Mutating an antibody against a CBS domain protein

The target was a CBS domain-containing protein from Streptosporangiales, possibly a single domain of a longer chain. The site was a surface of strands and loops bordered by helices, with nonpolar side chains lying among arginines and glutamates.

Target sequence: MRISNVYRPMIFGCQADERLPQVARRMTERNVGALAVLEGEQVTGVITERDLAEAMATCRDPVTVTAAAFASTELRTARLDEDTRDVARRMLEAGVRHMPVDEDGRLVGMVSMRDLLAVETWAS

Starting antibody Fv: VH: QVQLVQSGAEVKKPGSSVKVSCKASGYTFLNHLMNWVRQAPGQGLEYLGIIYTSVGQTNYNEKFKGRVTITADKSTSTAYMELSSLRSEDTAVYYCARDTSIVIVNGDGFSVWGQGTMVTVSS VL: DVVMTQSPLSLPVTLGQPASISCRSSQSLVDEYNEKYLYWFQQRPGQSPRRLIYQVSNRASGVPDRFSGSGSGTDFTLKISRVEAEDVGVYYCMQSRYFPVTFGQGTKLEIK

Predicted starting complex, target first:
């Protein structure tokens, strides 16, 4: 299958200057493990539950830390025309459960490992 | 000053087509989806469909599938809705409405509406 | 399609008194991500619809605090604490959880 058949055309996010407790509340309220991090309208990174756990483990005062300070700025993305199996493999190798979807340098949605596994089970 | 400015009123004969434009300004056009809605005189709101402006993907209300075509021109930040095989019951005000950003912080859809375009279908 | 049912359809209100509009959906409007897909719009005579409330209870920018929204799953309410003359118009609830987007029938609010 192609990513264009299974991706969600929406990404949940937070602003770069939001502090980690607010970020955690957004993840909890949305039942998601990752958020896009925005400066204005521009996505500059991704922050995950794993990043929040790392902040609790390594920062002296994590409640004052912003999303920008702990977000990953190396965006790993899937293309709309990529094969779902290739994306799932890349996600497993990178240890991520969510991956933004890109078209021509612009983020257009999100895909999750759960969505990819559901498709592979169905298609088999 | 986010704005959606639509094309002017049209009078059409049954069986013809109409194409309504919706020009966006004051925001990044490709970061938001665009909806189309209509309202017959004295009636409620009826949904036509949506376009994902960055990728051109559309989804249409089944009631209008086969007659409605929604497109976007990235270079002019303009969305279009074309309705074919017009009937008298297609007489309505047609609206474009900006949906939420692709990246949702607060879930802020249908935030801005165009001024509406009256389309009158009469013989 | 998700059916959105408003009550009442006609709402005459004395100036300065409260008003309440009910909206019921045929399916839950809260998804597995806890996103809430219920909106309220106001359409004044001769104007485009204007968003009042998004995600059940959040007031849109520039909307007076006399407007409030509440509700759960399938049952939602728009309240106006003190009706003013400029509140005359038609009010619509809308769901966007399921395609196609659907609207309630509208509630016409009048001063009497």
């Amino acid at each position: 299958m192609r990513i264009s058949n299974v991706y969600r055309p929406m990404i949940f996010g937070c602003q770069a200057d939001e502090r980690l407790p607010q970020v955690a509340r957004r993840m909890t309220e949305r039942n998601v493990g990752a958020l896009a991090v925005l400066e204005g309208e521009q996505v500059t990174g991704v922050i995950t539950e794993r990043d929040l756990a790392e902040a609790m483990a390594t920062c002296r005062d994590p409640v004052t830390v912003t999303a920008a300070a702990f977000a990953s700025t190396e965006l790993r993305t899937a293309r709309l025309d990529e094969d779902t199996r290739d994306v799932a493999r890349r996600m497993l190798e990178a240890g991520v459960r969510h991956m933004p979807v890109d078209e021509d340098g612009r983020l257009v949605g999100m895909v999750s490992m759960r969505d990819l596994l559901a498709v592979e089970t169905w298609a088999s | 000053q986010v704005q959606l400015v639509q094309s002017g009123a049209e009078v059409k004969k049954p069986g013809s087509s109409v194409k309504v434009s919706c020009k966006a300004s004051g925001y990044t056009f490709l970061n938001h989806l665009m909806n189309w809605v209509r309202q017959a005189p004295g009636q409620g709101l009826e949904y036509l469909g949506i376009i994902y402006t960055s990728v051109g993907q559309t989804n249409y209300n089944e009631k209008f599938k086969g007659r409605v075509t929604i497109t976007a021109d990235k270079s002019t930040s303009t969305a279009y809705m074309e309705l074919s095989s017009l009937r008298s019951e297609d007489t309505a005000v047609y609206y474009c409405a900006r949906d939420t950003s692709i990246v949702i912080v607060n879930g802020d859809g249908f935030s801005v509406w165009g001024q509406g375009t009256m389309v009158t279908v009469s013989s | 399609d998700v059916v959105m049912t408003q009550s009442p359809l006609s709402l005459p209100v004395t100036l300065g008194q409260p008003a309440s509009i009910s909206c019921r959906s045929s399916q839950s409007l809260v998804d597995e991500y806890n996103e809430k897909y219920l909106y309220w719009f106001q359409q004044r005579p001769g104007q485009s619809p204007r968003r009042l409330i998004y995600q059940v209870s959040n007031r849109a920018s520039g909307v007076p605090d006399r407007f409030s929204g509440s509700g759960s799953g399938t049952d939602f309410t728009l309240k106006i604490s003190r009706v003013e003359a400029e509140d005359v118009g038609v009010y619509y609830c809308m769901q966007s959880r399921y395609f196609p987007v659907t609207f309630g029938q509208g509630t016409k609010l009048e001063i009497k």

Nothing was measured experimentally; all structures and binding effects were computational predictions. Numbering runs sequentially along each chain. Antibody residues are marked heavy or light, and all other numbered residues belong to the target.

In the starting model, heavy Ile102 and heavy Ile104 of CDR-H3 paired their backbones with target Ile11 and Gly13. CDR-L1 reached Arg8, Phe12 and Arg30, while CDR-H1 and CDR-H2 lay near Glu41, Arg106 and Val108. Each variant was compared with the reference, meaning the best design so far.

The first variant changed heavy Thr100 to Arg, at a CDR-H3 position with no steady hold on the target. The modelled interface improved greatly, and this became the reference. The arginine donated a hydrogen bond to the backbone of Pro9, probably spanning a gap that threonine was too short to cross.

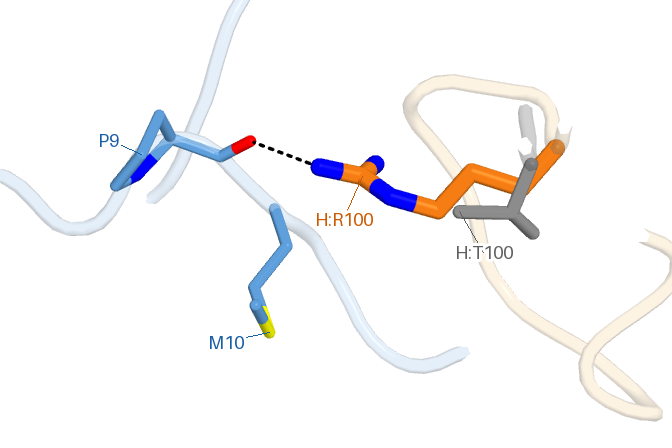
Heavy Thr100 to Arg, with the old side chain in gray, the new one in orange and target Pro9 and Met10 in blue. Each close-up shows one of several predicted models, with close polar atoms joined by dashes; the description keeps to bonds found in a majority of the models.

Next came heavy Ile102 to Leu. The isoleucine had paired its backbone with Ile11 and rested against both Ile11 and Val108. The mutation was predicted to be very harmful. No reliable pose emerged, leaving no contacts to interpret. Isoleucine branches at its beta carbon, next to the backbone, which favors an extended strand and may have supported the pairing.

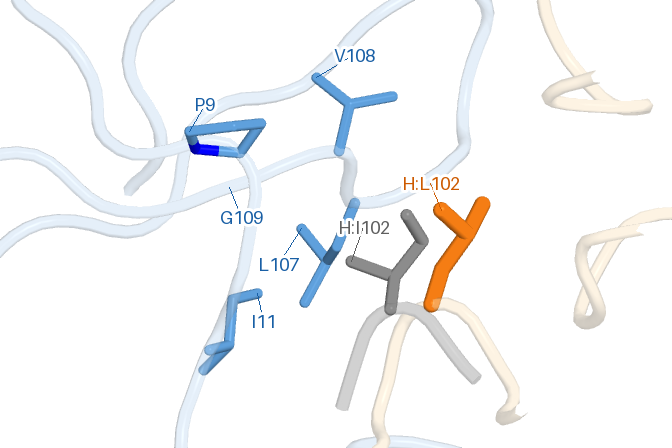
Heavy Ile102 to Leu, overlaid on the reference pose, near target Pro9, Ile11 and Val108.

Heavy Arg100 to Lys kept the positive charge of the residue that bonded to Pro9. This was predicted to diminish binding sharply. Lysine found no lasting contact, suggesting that the position depended on the reach and hydrogen-bonding geometry of arginine's guanidinium group more than on charge alone.

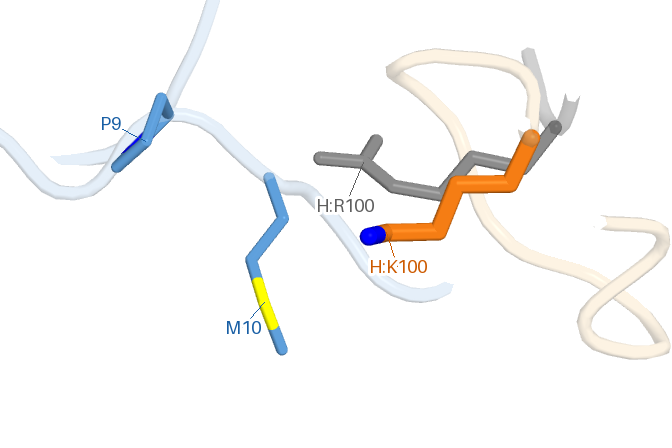
Heavy Arg100 to Lys beside target Pro9 and Met10.

One variant combined heavy Ile104 to Tyr with light Glu35 to Asp. The isoleucine had lain against Met10 and Phe12 while pairing with Ile11 and Gly13, and the CDR-L1 glutamate had formed a salt bridge with Arg30. The modelled interface deteriorated badly, and the antibody could not be placed with confidence. A bulky ring may have crowded the paired backbones, or the shorter acid may have fallen short of Arg30; this variant could not separate the effects.

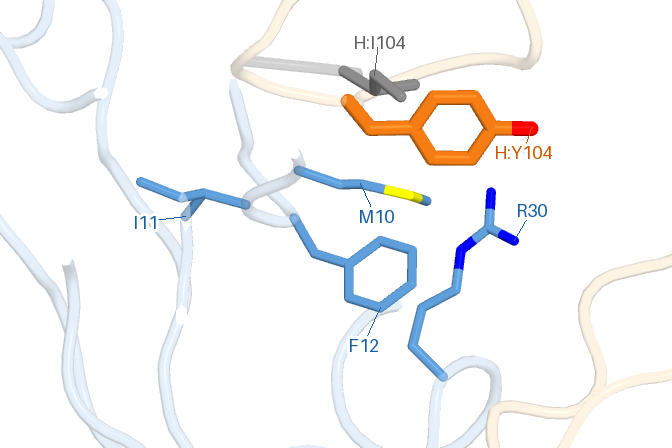
Heavy Ile104 to Tyr among target Met10, Ile11, Phe12 and Arg30.

Heavy Asn106 to Asp altered a CDR-H3 residue that hydrogen-bonded to Arg26. It was predicted to be harmless but no real help, so the reference stayed. Aspartate made a salt bridge with the same arginine. The added attraction may have been offset by the cost of drawing water away from a charged group.

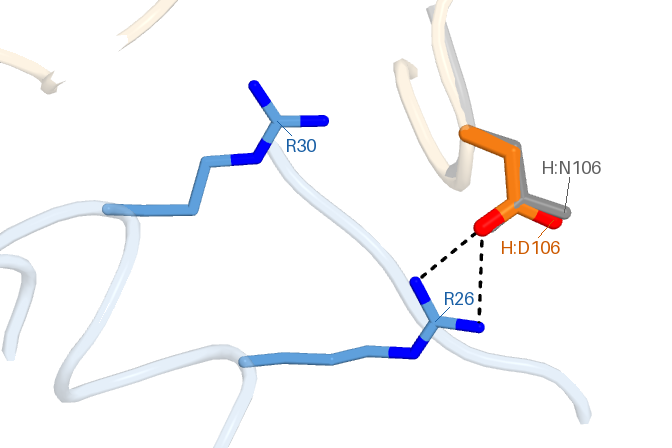
Heavy Asn106 to Asp near target Arg26 and Arg30.

Heavy Arg100 to Ile was then paired with heavy Asn106 to Asp, replacing the partners of Pro9 and Arg26. Together they were predicted to diminish binding greatly. The aspartate again bridged to Arg26, but the isoleucine only grazed Met10. Since the aspartate alone had been neutral, the likely cause was the loss of arginine, whose hydrogen bond a hydrocarbon side chain cannot supply.

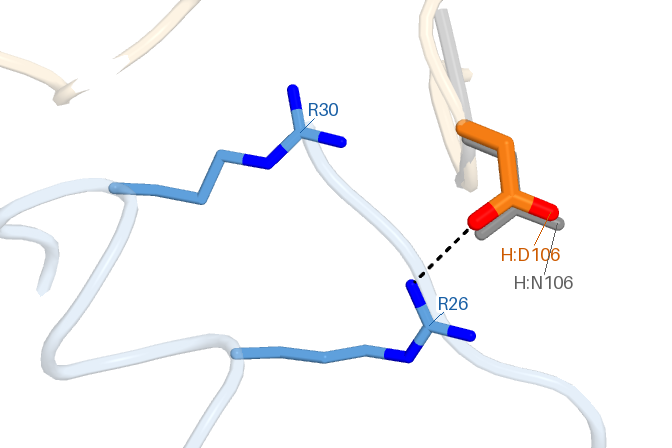
Heavy Asn106 to Asp in the double variant, with target Arg26 and Arg30.

Heavy Ile102 to Met put a flexible, unbranched chain where isoleucine had touched Ile11 and Val108. A large deterioration of the modelled interface followed. Methionine kept the backbone pairing and the contact with Val108, but no longer nestled against Ile11. Taken with leucine, this suggested that the position needed isoleucine's shape as well as its nonpolar character.

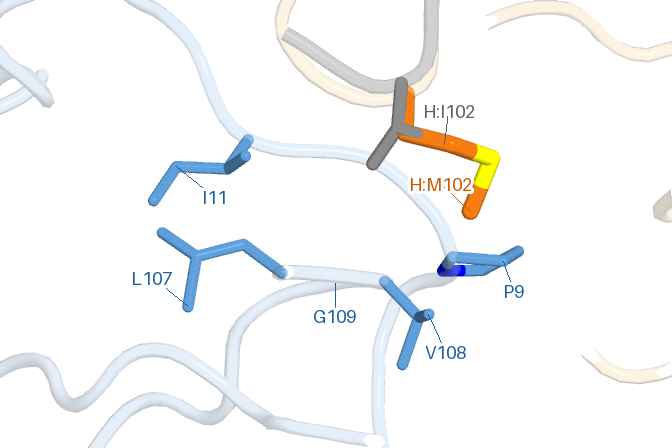
Heavy Ile102 to Met near target Pro9, Ile11 and Val108.

In CDR-L1, light Tyr33 to Ile removed a ring that hydrogen-bonded to Arg8 and leaned on Arg8, Phe12 and Val32. The change was predicted to be severely harmful. The pose was too uncertain to show why, though a branched aliphatic group might fit poorly where a flat ring had lain.

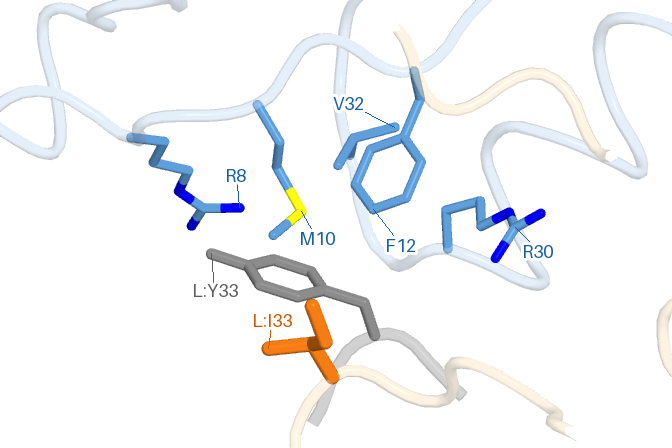
Light Tyr33 to Ile near target Arg8, Phe12 and Val32.

Light Tyr33 to Ala cut the same ring back to a methyl group. The modelled interface deteriorated, though less than with isoleucine. Alanine touched Phe12 and Arg30 but missed Arg8 and Val32. A small residue apparently could be accommodated, at the price of leaving part of the patch uncovered.

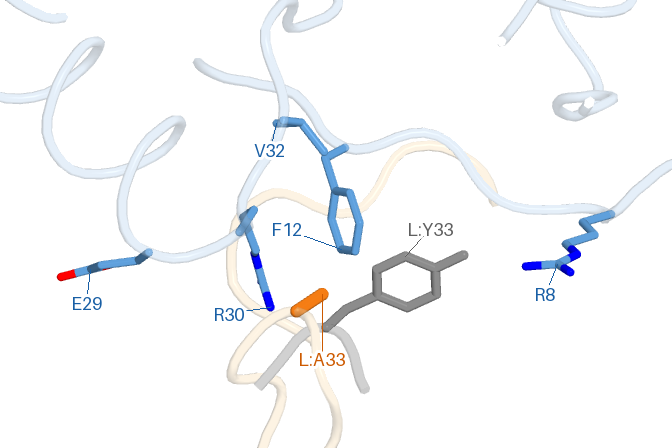
Light Tyr33 to Ala with target Arg8, Phe12, Arg30 and Val32.

Heavy Ile104 to Trp placed the largest side chain where isoleucine had met Met10 and Phe12. Predicted binding diminished steeply, and the model settled on no trustworthy arrangement. With the backbone held against the target, there was probably little freedom to make room for a ring, which may also have applied to the earlier tyrosine.

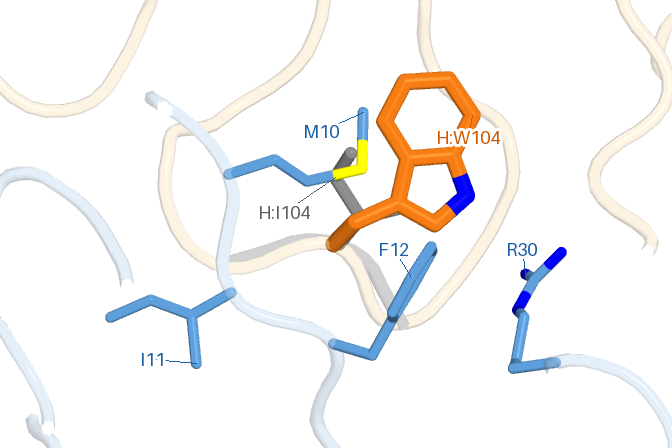
Heavy Ile104 to Trp among target Met10, Ile11, Phe12 and Arg30.

Another variant joined heavy Ser54 to Phe, in CDR-H2, with heavy Asn106 to Asp. The serine had only brushed Arg106 and Val108, and the asparagine had bonded to Arg26. The pair was predicted to boost binding, and both mutations entered the reference. Phenylalanine lay across Glu103, Arg106 and Val108, while aspartate bridged to Arg26. Elsewhere, heavy Ile102 gained contact with Pro9, and light Tyr33 settled against His98, bonding to it in place of Arg8. Heavy Leu30 lost touch with Arg106, as did heavy Val55 with Glu103. The aspartate's earlier neutrality pointed toward the ring, which could cover the carbon stems of charged side chains, although phenylalanine was never added alone.

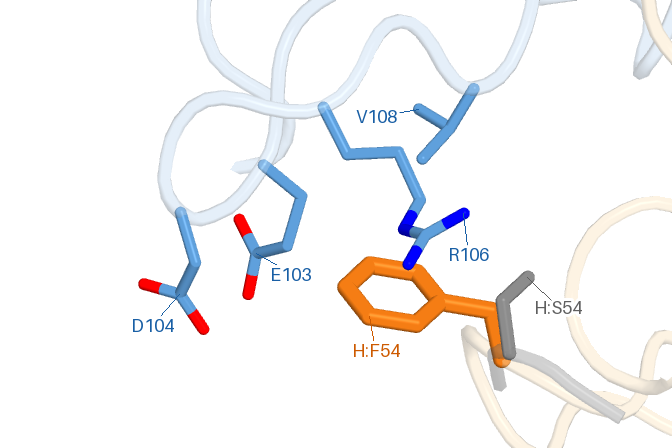
Heavy Ser54 to Phe near target Glu103, Asp104, Arg106 and Val108.

Light Glu32 to Gly removed a CDR-L1 side chain that, in this reference, formed a salt bridge with Arg8. The mutation was predicted to be harmful. Glycine made only glancing contact with Arg30 and Asn31. Losing the charge pair was the likely cost, perhaps along with a looser loop.

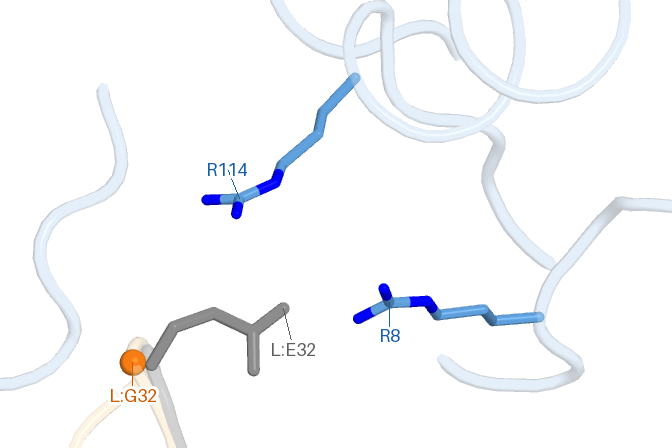
Light Glu32 to Gly beside target Arg8 and Arg114.

Heavy Phe54 to Met exchanged the ring spanning Glu103, Arg106 and Val108 for a flexible nonpolar chain. Predicted binding held about level, and the reference kept phenylalanine. Methionine retained only the contact with Arg106, and heavy Asn31 lost its hydrogen bond to that residue. The thinner contacts did not explain the even result, but a sizeable nonpolar group against Arg106 may have been enough.

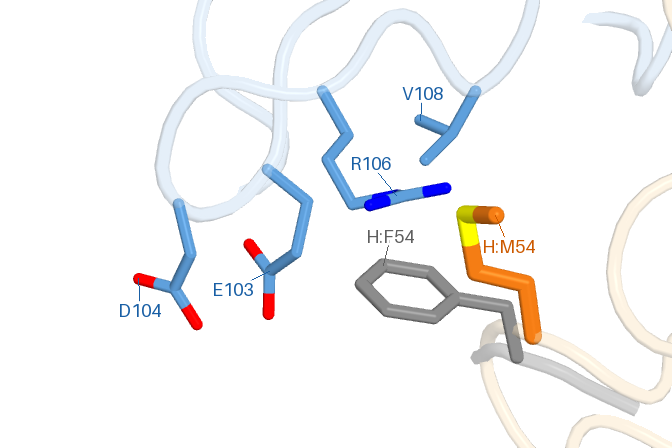
Heavy Phe54 to Met near target Glu103, Arg106 and Val108.

Heavy Ile104 to Leu moved the branch point of the side chain lying on Met10 and Phe12. The modelled interface deteriorated. Leucine kept those contacts and the backbone pairing, but neighboring heavy Val105 lost its backbone hydrogen bond to Arg30. Even at equal size, a different shape seemed to disturb the loop, though at less cost than tryptophan.

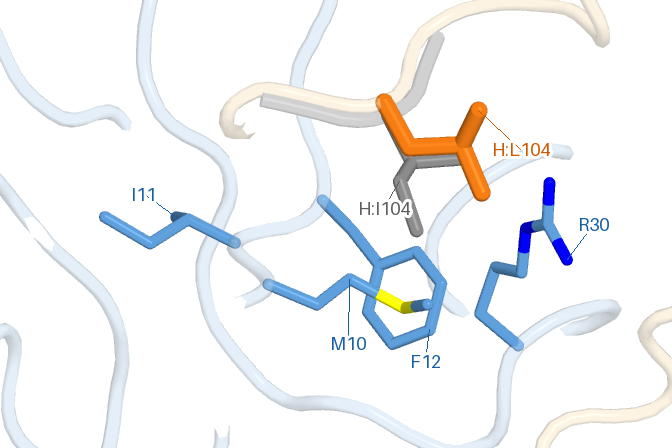
Heavy Ile104 to Leu among target Met10, Ile11, Phe12 and Arg30.

Heavy Phe54 to Asp set a small acid where the ring had covered Glu103, Arg106 and Val108. This was predicted to be strongly harmful. Aspartate touched Arg106 and formed a salt bridge with it, but gave up the ring's other partners. Heavy Ile102 also lost Pro9, and light Tyr33 lost His98. The new charge pair probably could not replace nonpolar cover, and nearby Glu103 may have repelled the acid.

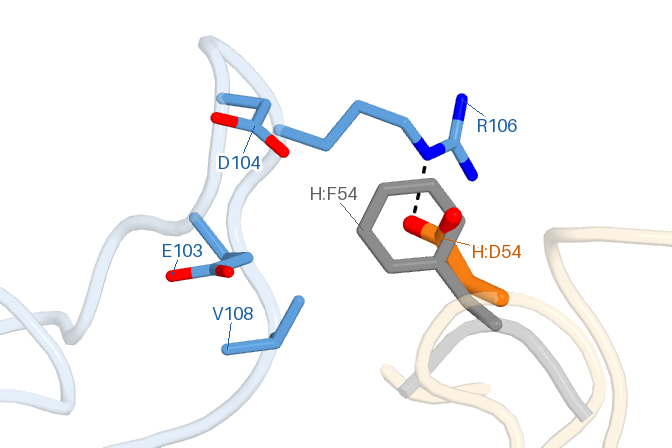
Heavy Phe54 to Asp near target Glu103, Asp104, Arg106 and Val108.

Light Tyr33 to Ser kept a hydroxyl but removed the ring, which by now contacted Phe12, Val32, His98 and Met110 and hydrogen-bonded to His98. The change was predicted to diminish binding. Serine touched Phe12 and Arg30 and bonded to the backbone of Arg30. Like alanine, it appeared too short to reach across the patch.

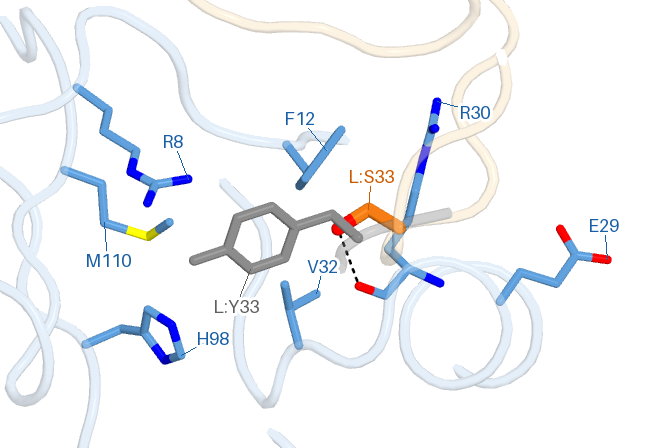
Light Tyr33 to Ser with target Phe12, Arg30, Val32, His98 and Met110.

Light Phe99 to Tyr added a hydroxyl to a CDR-L3 residue that had no persistent contact with the target. It was predicted to be helpful and was carried into the reference. Tyrosine had no steady target partner either, although light Asn34 regained a hydrogen bond to the backbone of Glu29 seen in the starting model. Direct contacts did not explain the gain, which may have come from a shift in the neighboring loops.

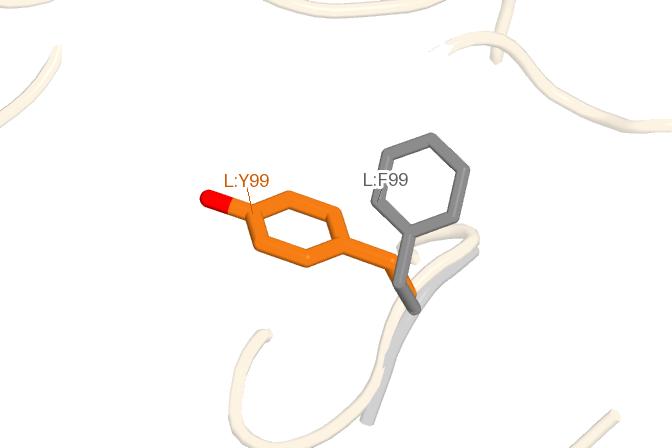
Light Phe99 to Tyr, with no target residue close enough to be drawn.

That variant was the best overall, with a modelled interface greatly improved over the start. It carried heavy Ser54 to Phe, heavy Thr100 to Arg, heavy Asn106 to Asp and light Phe99 to Tyr.

Final antibody Fv: VH: QVQLVQSGAEVKKPGSSVKVSCKASGYTFLNHLMNWVRQAPGQGLEYLGIIYTFVGQTNYNEKFKGRVTITADKSTSTAYMELSSLRSEDTAVYYCARDRSIVIVDGDGFSVWGQGTMVTVSS VL: DVVMTQSPLSLPVTLGQPASISCRSSQSLVDEYNEKYLYWFQQRPGQSPRRLIYQVSNRASGVPDRFSGSGSGTDFTLKISRVEAEDVGVYYCMQSRYYPVTFGQGTKLEIK

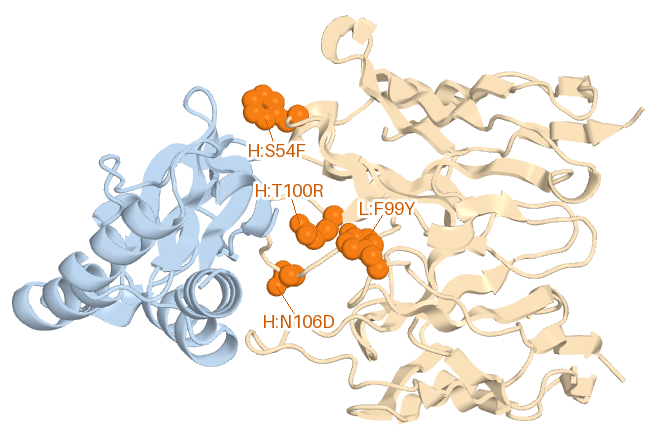
The whole final complex, with the target in pale blue, the antibody in pale orange and side chains that differ from the start as orange spheres.

Against this target, the predictions favored a CDR-H3 that paired its backbone with Ile11 and Gly13, with isoleucine at heavy 102 and heavy 104 and arginine at heavy 100 reaching the backbone of Pro9. Around that core, they favored tyrosine at light 33 over Phe12, Val32 and His98, and a large nonpolar residue, phenylalanine or methionine, at heavy 54 against target Arg106. Glutamate at light 32 suited Arg8 and, in the final model, Arg114. Heavy 106 could be asparagine or aspartate, and tyrosine at light 99 seemed to help indirectly.

The predictions disfavored reshaping or enlarging either isoleucine, replacing heavy Arg100 even with lysine, and stripping light Glu32 or the ring of light Tyr33. They also disfavored an acid at heavy 54, where a salt bridge was a poor substitute for nonpolar contact.